# Editing an antibody Fv against a TusA family sulfurtransferase

The target, a TusA family sulfurtransferase from Bacilli: MSVDKVLDVKGLACPMIVKTKKAMDELEPGQVLEIYATDKGAKNDLTAWAKSSGHELLKHEEENGVLKS

The starting Fv, with heavy (HC) and light (LC) variable domains: VH: EVKLEESGGGLVQPGGSLKLSCAASGFTLGNYVTSWVRQTPDKRLELVAATYSLGGRPYYPDSVKGRFTISRDRAKNTLYLQMSSLKSEDTAMYYCTRSYPDLAFYFEYWGQGTLVTVSA VL: DIVMTQSQKFMSTSVGDRVTVTCKASQNVDDYLAWYQQKPGQSPKGLIYSATTRYSGVPDRFIGSGSGTDFTLTISNVQSGDLAEYFCQQIETNSPTFGAGTKLELK

The two are predicted to dock like this:
């Protein structure tokens, strides 16, 4: 799977989702963002945000996730 | 209409406790990042507590960590701030705020505030 | 923590003027910056988020600019209702911080 952009937000809580939205907004439809995150509350909010925003969560592992625009 | 209404402020002695309430209407608290921001008498602003929309780990700055606890009652659509071991430097107007999860800490709406005075 | 510096505590202006409020971050915050307005006796109100984006209902004479460490809020055609205190805030980190404020007064 090719990744068009990588976002490292390890250690971030609320700002993680703000930064993810900005990164996704910079992508064209069908492009892929890989995210590195550690905060459990933020990761749960990210999953919910991706679903409600119409982004596809392709992969969700302990320290990374992959979103398709 | 979005509305945030704080209550529970008052005069308290150092070492005392106080619980602030913020009643929300026009939106569901659980869908937003909700926060407490205080403004000291010299007008300085400080975020003192925040939640995630899904109820993840709360944020506290070092100045209040261990002394303040943020919580929500989803049935009452109300945000709380339990304050303990209060110090004179905690004297401030306390505002309830909200932000979208993808615009977290961009404080869209603020309540009118509730005044906490910590004085011997 | 990131220190947000508003070097001018007070600014004097006249109705109809153009005024620029400055804000400097102690390190790069990209465009993760907000501006707030607080009128006398009122709670703060959001004006600008993401450095340049106005909230709905904010007049287009409020213009946010900058990125990185240097930011400005420009108010064109100042109205009497714009006489307030203005605060910047960064949200780049888990520990968001505010500037100390700039109070806009009539000459």
């Amino acid at each position: 799977m090719s990744v068009d952009k990588v976002l490292d937000v390890k250690g971030l809580a609320c700002p993680m989702i703000v930064k993810t939205k900005k990164a996704m907004d910079e992508l064209e439809p069908g492009q892929v963002l890989e995210i590195y995150a550690t905060d459990k509350g933020a990761k749960n909010d990210l999953t919910a945000w991706a679903k409600s925003s119409g982004h596809e969560l392709l992969k969700h592992e302990e320290e990374n996730g992959v979103l398709k625009s | 209409e979005v509305k945030l209404e704080e209550s529970g402020g008052g005069l308290v002695q150092p070492g005392g406790s106080l619980k602030l309430s913020c009643a929300a209407s026009g939106f569901t608290l659980g869908n937003y990042v909700t926060s407490w921001v205080r403004q000291t008498p010299d007008k300085r602003l400080e975020l003192v507590a925040a939640t995630y929309s899904l109820g993840g780990r709360p944020y506290y700055p070092d100045s209040v960590k261990g002394r303040f606890t943020i919580s929500r009652d989803r049935a009452k659509n109300t945000l709380y701030l339990q304050m303990s071991s209060l110090k004179s430097e905690d004297t401030a107007m306390y505002y309830c705020t909200r932000s979208y999860p993808d615009l977290a800490f961009y404080f869209e709406y603020w309540g009118q505030g509730t005044l906490v005075t910590v004085s011997a | 923590d990131i220190v947000m510096t508003q070097s001018q505590k007070f600014m004097s202006t006249s109705v109809g003027d153009r005024v620029t409020v400055t804000c400097k971050a102690s390190q790069n915050v990209d465009d993760y910056l907000a501006w707030y307005q607080q009128k006398p006796g009122q709670s703060p109100k959001g004006l600008i988020y993401s450095a340049t984006t106005r909230y709905s209902g904010v007049p287009d004479r409020f213009i946010g600019s900058g990125s990185g460490t240097d930011f400005t809020l420009t108010i064109s055609n100042v109205q009497s209702g714009d006489l307030a205190e203005y605060f910047c805030q960064q949200i780049e980190t888990n520990s968001p911080t505010f500037g100390a404020g700039t109070k806009l007064e009539l000459k």

The site spanned two helical stretches of the target, Ala13 to Lys22 and Ala42 to Ser53, and the loop residues just before each. The first stretch presented nonpolar side chains and lysines, while the second included Asp45 and Trp49.

Antibody residues are marked HC or LC and numbered sequentially along each chain; unmarked residues belong to the target. Each mutant was made from, and compared with, the best design so far, called the parent sequence. All structures and binding effects here are model predictions, and experiments might show otherwise.

## The heavy-chain loops around Asp39 and Cys14

The first edit was HC p.Arg57Lys, in CDR-H2, where the arginine formed a salt bridge with Asp39. Its predicted effect on binding was about neutral, and the parent sequence stayed. Lysine kept the charge but made no lasting target contact, suggesting that this bridge contributed little in the starting design.

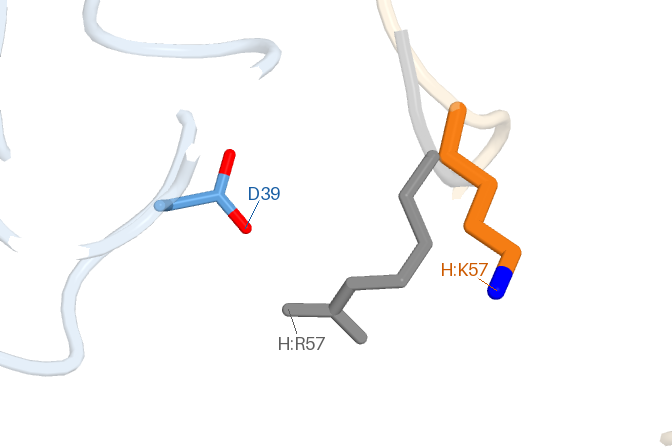
HC p.Arg57Lys beside Asp39, with the old side chain gray, the new one orange and target residues blue. Each close-up shows one of several predicted models, with close polar atoms joined by dashes; the text counts only contacts that most of the models share.

Next came HC p.Tyr100Ser, p.Ala104Gly and p.Phe105Tyr, all in CDR-H3. HC Tyr100 had no steady contact, while HC Ala104 and Phe105 rested against Cys14. This mutant was expected to bind more avidly, and it became the parent sequence. HC Ser100 remained out of contact, HC Gly104 grazed Cys14 and Val18, and HC Tyr105 reached Pro15 as well as Cys14. HC Tyr52 lost its hydrogen bond to the Cys14 backbone but now had one to Asp39. Trimming position 104 may have let the neighboring ring settle, though no edit was tested alone.

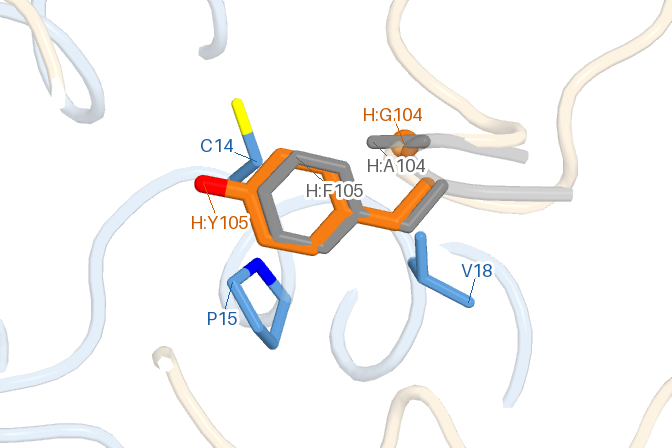
HC p.Phe105Tyr and p.Ala104Gly with Cys14, Pro15 and Val18.

HC p.Tyr52Glu and p.Leu54Asp were combined with LC p.Asp31Lys. HC Tyr52 lay against Ala13, Cys14, Gly41, Ala42 and Asp45; HC Leu54 touched Asn44 and hydrogen-bonded to Asp45 through its backbone; LC Asp31 paired with Lys22. Predicted binding fell far below that of the parent sequence, and no reliable complex emerged. Charge repulsion was a plausible cause, since the edits put acids near Asp39 and Asp45 and a lysine near Lys22.

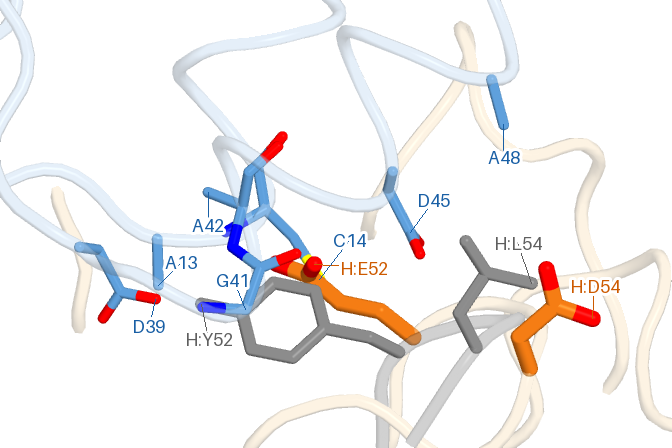
HC p.Tyr52Glu and p.Leu54Asp, laid onto the parent's pose, near Ala13, Cys14, Asp39, Gly41, Ala42, Asp45 and Ala48.

HC p.Tyr105Arg replaced the ring that covered Cys14 and Pro15. In silico, affinity declined sharply, and the model could not place the antibody with confidence. This lone edit suggested that the nonpolar patch suited an aromatic face much better than a flexible, charged side chain.

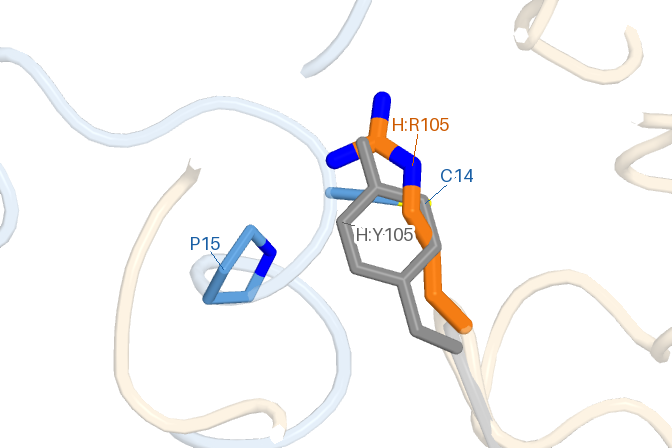
HC p.Tyr105Arg beside Cys14 and Pro15.

## The Gly11 loop and the Asp45 helix

LC p.Asn94Phe altered a CDR-L3 residue that hydrogen-bonded to the backbone of Gly11 and Ala13 and nestled against Leu12 and Ala13. The predicted effect was strongly unfavorable for binding, with no dependable pose. Phenylalanine has no side-chain hydrogen-bonding groups to offer an exposed backbone, and its ring may also have been too bulky.

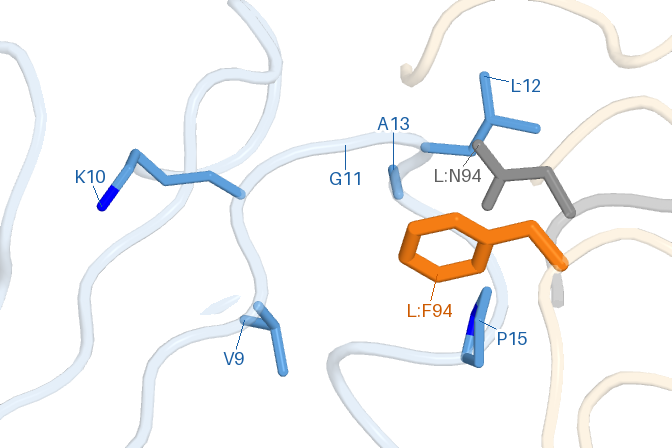
LC p.Asn94Phe with the target stretch from Val9 to Ala13, and Pro15.

Another mutant carried HC p.Tyr52His, HC p.Pro101His and LC p.Asp30Asn. HC Tyr52 was broadly engaged around Cys14 and Asp39, whereas HC Pro101 only brushed Ile17, Val18 and Asp45, and LC Asp30 brushed Lys22. The mutant was expected to bind far less avidly than the parent sequence, and its position was uncertain. A shorter histidine might not have reproduced the tyrosine's packing and reach to Asp39, but the other edits could have contributed.

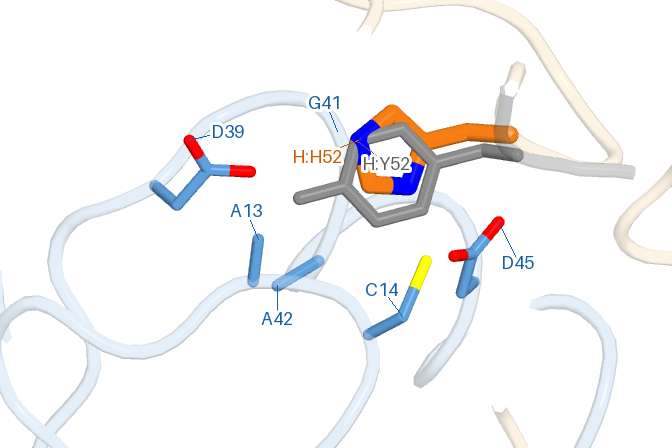
HC p.Tyr52His among Ala13, Cys14, Asp39, Gly41, Ala42 and Asp45.

HC p.Leu54Thr and p.Gly104Tyr were then joined by LC p.Asn94Asp. The old residues had sat against Asn44 and Asp45, close to Cys14 and Val18, and along the Gly11 to Ala13 backbone, respectively. Modelled binding was down steeply, leaving no trustworthy structure. A tyrosine in the space of a glycine may have crowded CDR-H3, and aspartate lacked asparagine's hydrogen-bond donor.

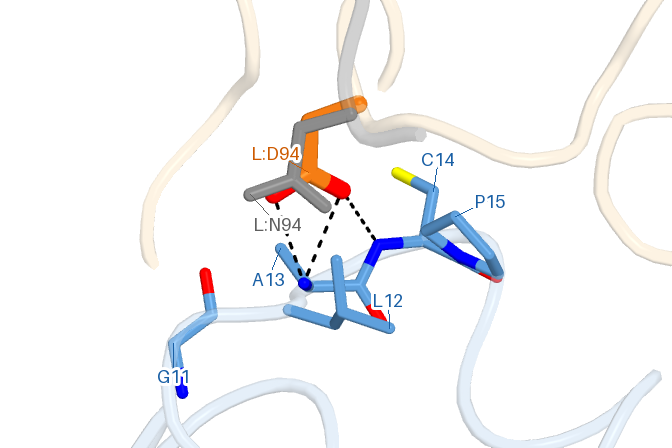
LC p.Asn94Asp alongside Gly11 through Pro15.

The next edits were HC p.Leu54His, HC p.Leu103Ile and LC p.Asp31Tyr. HC Leu54 contacted Asn44 and Asp45, HC Leu103 skimmed Val18, and LC Asp31 held the salt bridge to Lys22. Computed affinity dropped far below that of the parent sequence, without a credible docking arrangement. Removing the acid opposite Lys22 and making position 54 more polar were both possible causes.

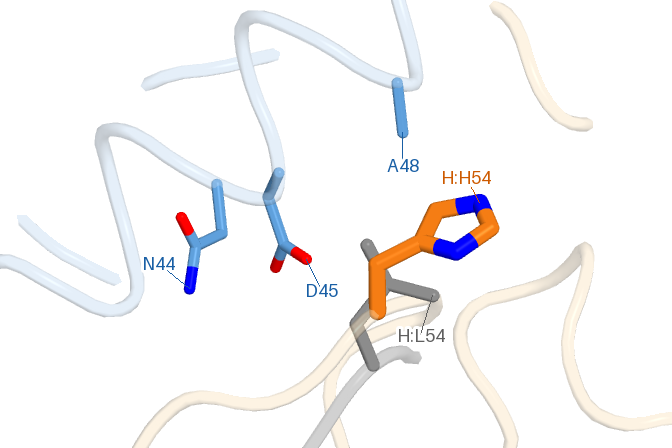
HC p.Leu54His near Asn44, Asp45 and Ala48.

HC p.Tyr52His returned with LC p.Asp30Lys and p.Thr93His. Beside the extensive contacts of HC Tyr52, LC Asp30 and Thr93 had only glancing ones, with Lys22 and Pro15. The combination was predicted to be highly unfavorable for binding, and no pose was convincing. The recurrence of HC His52 cast suspicion on it without isolating it, and the new lysine may have been repelled by Lys22.

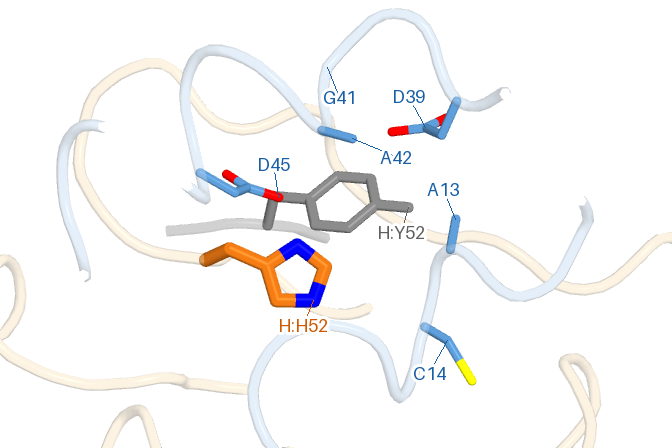
HC p.Tyr52His with Ala13, Cys14, Asp39, Gly41, Ala42 and Asp45.

LC p.Ile91Tyr, p.Thr93Trp and p.Asn94Ala reshaped CDR-L3. LC Ile91 leaned on Val18, LC Thr93 lay at the edge of Pro15, and LC Asn94 bonded to the target backbone. This mutant was expected to bind much less avidly, and its orientation remained unresolved. It probably suffered from added aromatic bulk, the missing amide, or both.

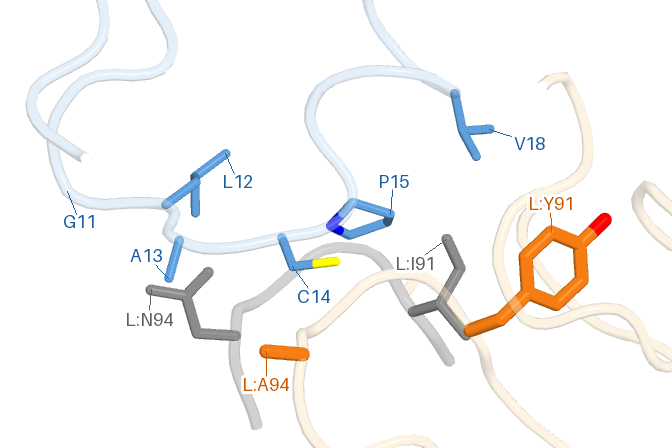
LC p.Asn94Ala and p.Ile91Tyr with Gly11 through Pro15, and Val18.

HC p.Leu54Ile was a single edit to the leucine against Asn44 and Asp45. Predicted binding went up, and the mutant became the parent sequence. Isoleucine kept the backbone hydrogen bond to Asp45 and packed against Ala48. HC Arg57 gained contact with Gly41 and a salt bridge to Asp45, while HC Tyr52 withdrew from Gly41, Ala42 and Asp45. Moving the side-chain branch closer to the backbone apparently reseated CDR-H2 while preserving its hydrophobic character.

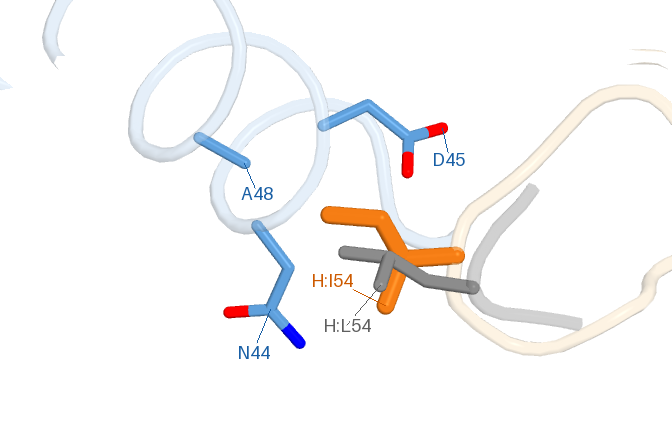
HC p.Leu54Ile near Asn44, Asp45 and Ala48.

## The surface between the helices and its rim

HC p.Asn31Gly, p.Gly55Ala and p.Pro101Phe were made together. HC Asn31 and Gly55 had no persistent contacts, and HC Pro101 just reached Ile17 and Val18. In silico, affinity improved over the parent sequence, and these edits were carried forward. HC Phe101 packed against Ile17, Asp45 and Trp49, while the other new residues stayed clear of the target. HC Ile54 gained packing against Asp45, and HC Val33 loosened from Cys14. A ring spanning both helices was the likeliest explanation, although it was not tested separately.

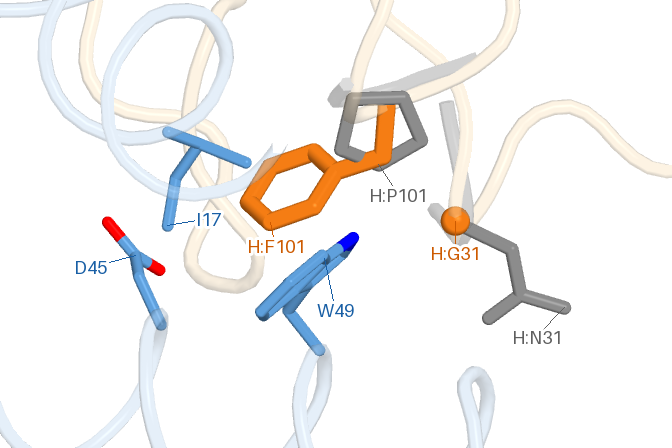
HC p.Pro101Phe and p.Asn31Gly, shown with Ile17, Asp45 and Trp49.

LC p.Thr53Asn changed a CDR-L2 residue that had no steady hold on the target. The modelled effect was roughly neutral for binding, so the parent sequence was retained. Asparagine made no stable contact either, as suited a position outside the interface.

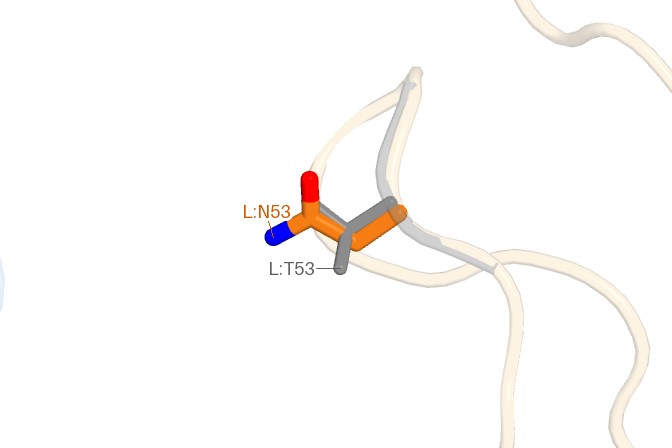
LC p.Thr53Asn, with no target residue close enough to be drawn.

## The contacts along the Ala13 backbone

HC p.Val33Ile was combined with LC p.Asp30Thr and p.Asn94Ser. HC Val33 now only grazed Cys14, LC Asp30 had no regular contact, and LC Asn94 still bonded to Gly11 and Ala13. The mutant was expected to bind far less avidly than the parent sequence. LC Ser94 kept only the hydrogen bond to Ala13, while HC Ile33 and LC Thr30 lightly touched Cys14 and Lys22, respectively. LC Glu92 traded packing against Lys19 for a backbone hydrogen bond, and HC Arg57 lost a bond to the Lys40 backbone. Serine may have been too short to span the loop, though the edits' effects could not be separated.

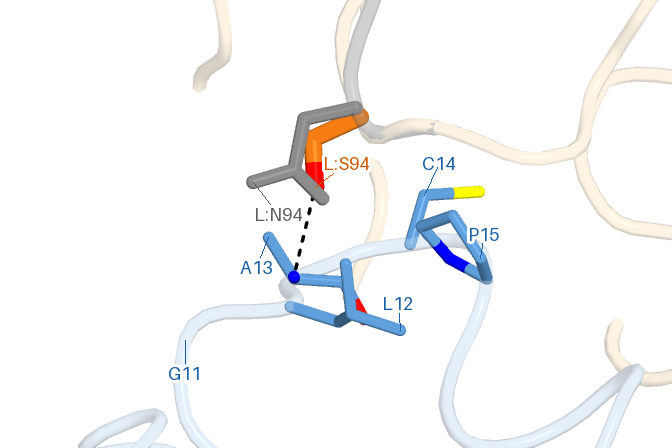
LC p.Asn94Ser alongside Gly11 through Pro15.

LC p.Asn94Asp was revisited with HC p.Gly30Ser and p.Ala55Gly. Of the old residues, only LC Asn94 engaged the target, along Gly11 to Ala13. Computed binding was down relative to the parent sequence. LC Asp94 hydrogen-bonded to the backbone of Ala13 and Cys14 and packed against Ala13 and Pro15, leaving Gly11 and Leu12; the HC replacements stayed out of contact. Asparagine's ability to both donate and accept hydrogen bonds probably suited this backbone better, although the HC edits may have mattered indirectly.

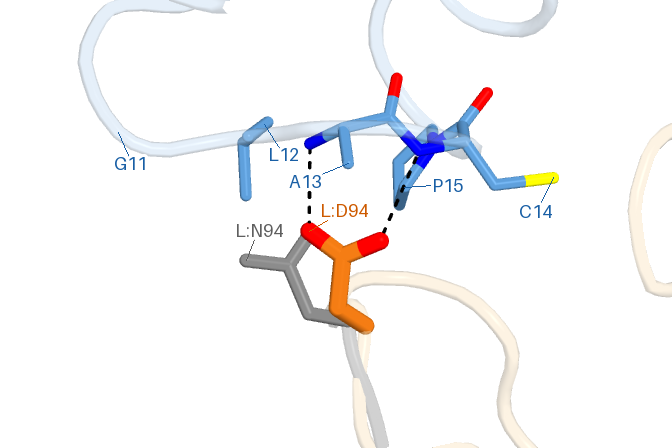
LC p.Asn94Asp with Gly11, Leu12, Ala13, Cys14 and Pro15.

## The lysine-rich face and Trp49

HC p.Phe101His, HC p.Tyr106Leu and LC p.Tyr32Arg each replaced an aromatic residue. HC Phe101 bridged Ile17, Asp45 and Trp49, HC Tyr106 brushed Val18, and LC Tyr32 lay across Val18, Lys19 and Lys22. In silico, affinity declined greatly, and no reliable complex was found. Arginine may have been repelled by the lysines, while histidine offered a smaller, more polar ring to Ile17 and Trp49.

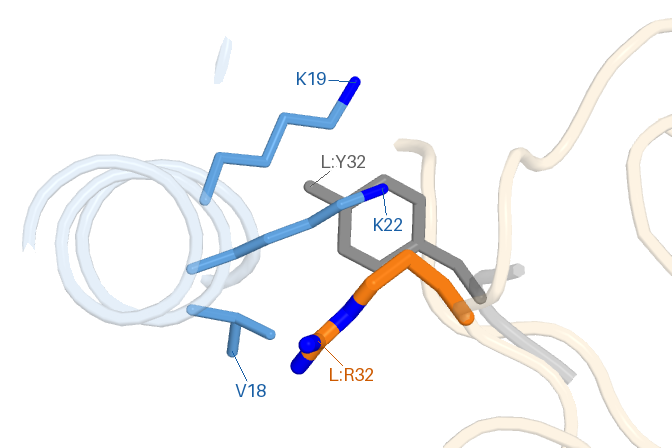
LC p.Tyr32Arg, laid onto the parent's pose, with Val18, Lys19 and Lys22.

HC p.Ile54Val, p.Ala55Asn and p.Asp102Asn formed another mutant. HC Ile54 touched Asp45 and Ala48, HC Ala55 had no steady contact, and HC Asp102 rested against Lys21 and Trp49, hydrogen-bonding to the latter. The predicted effect was unfavorable for binding. HC Val54 held Asp45 but lost Ala48, and HC Asn55 skimmed Asn44. HC Asn102 kept the hydrogen bond but no longer packed against Trp49, and HC Phe101 lost its packing against Ile17, Asp45 and Trp49. A shorter side chain at 54 or the loss of charge near Lys21 may have loosened the fit.

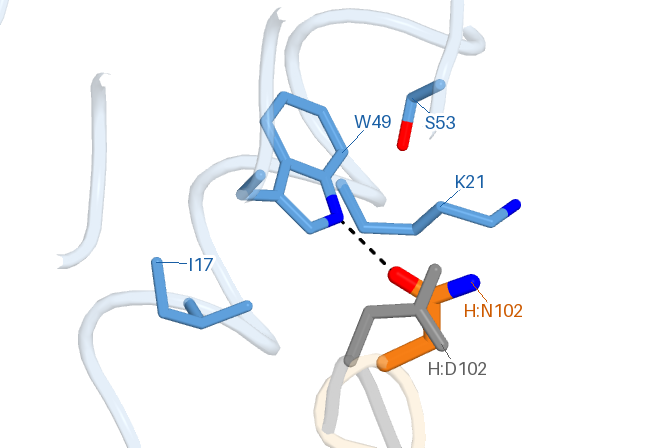
HC p.Asp102Asn among Ile17, Lys21, Trp49 and Ser53.

## The interface as a whole

The best design carried HC p.Asn31Gly, p.Leu54Ile, p.Gly55Ala, p.Tyr100Ser, p.Pro101Phe, p.Ala104Gly and p.Phe105Tyr, with an unchanged LC. It was predicted to bind far better than the starting Fv, with a confidently modelled interface.

Its sequence: VH: EVKLEESGGGLVQPGGSLKLSCAASGFTLGGYVTSWVRQTPDKRLELVAATYSIAGRPYYPDSVKGRFTISRDRAKNTLYLQMSSLKSEDTAMYYCTRSSFDLGYYFEYWGQGTLVTVSA VL: DIVMTQSQKFMSTSVGDRVTVTCKASQNVDDYLAWYQQKPGQSPKGLIYSATTRYSGVPDRFIGSGSGTDFTLTISNVQSGDLAEYFCQQIETNSPTFGAGTKLELK

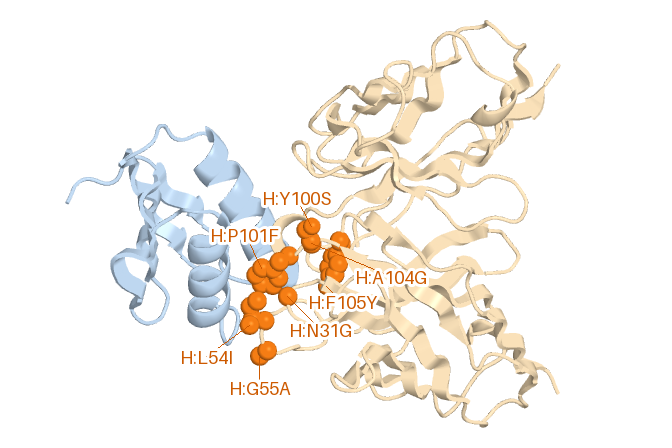
The whole final complex, with the target pale blue, the binder pale orange and side chains that differ from the start as orange spheres.

The clearest predicted preferences came from single edits: HC Tyr105 over arginine against Cys14, HC Ile54 over leucine against Asp45 and Ala48, and LC Asn94 over phenylalanine along the Gly11 to Ala13 backbone. Combined edits also favored keeping that asparagine, along with HC Tyr52 near Cys14 and Asp39, HC Phe101 between Ile17 and Trp49, and a small residue at HC 104.

Around these positions, the favored design covered Val18 with LC Tyr32 and Ile91 and matched the target's charges. LC Asp31, LC Glu92 and HC Asp102 faced Lys22, Lys19 and Lys21, respectively, while HC Arg57 paired with Asp39 and Asp45, although lysine had been tolerated there early on. Overall, the predictions favored compact polar contacts to the exposed backbone and hydrophobic packing on the helices. They argued against acids near Asp39 and Asp45, bases near the lysines, charge on the Cys14 patch and added bulk in CDR-L3.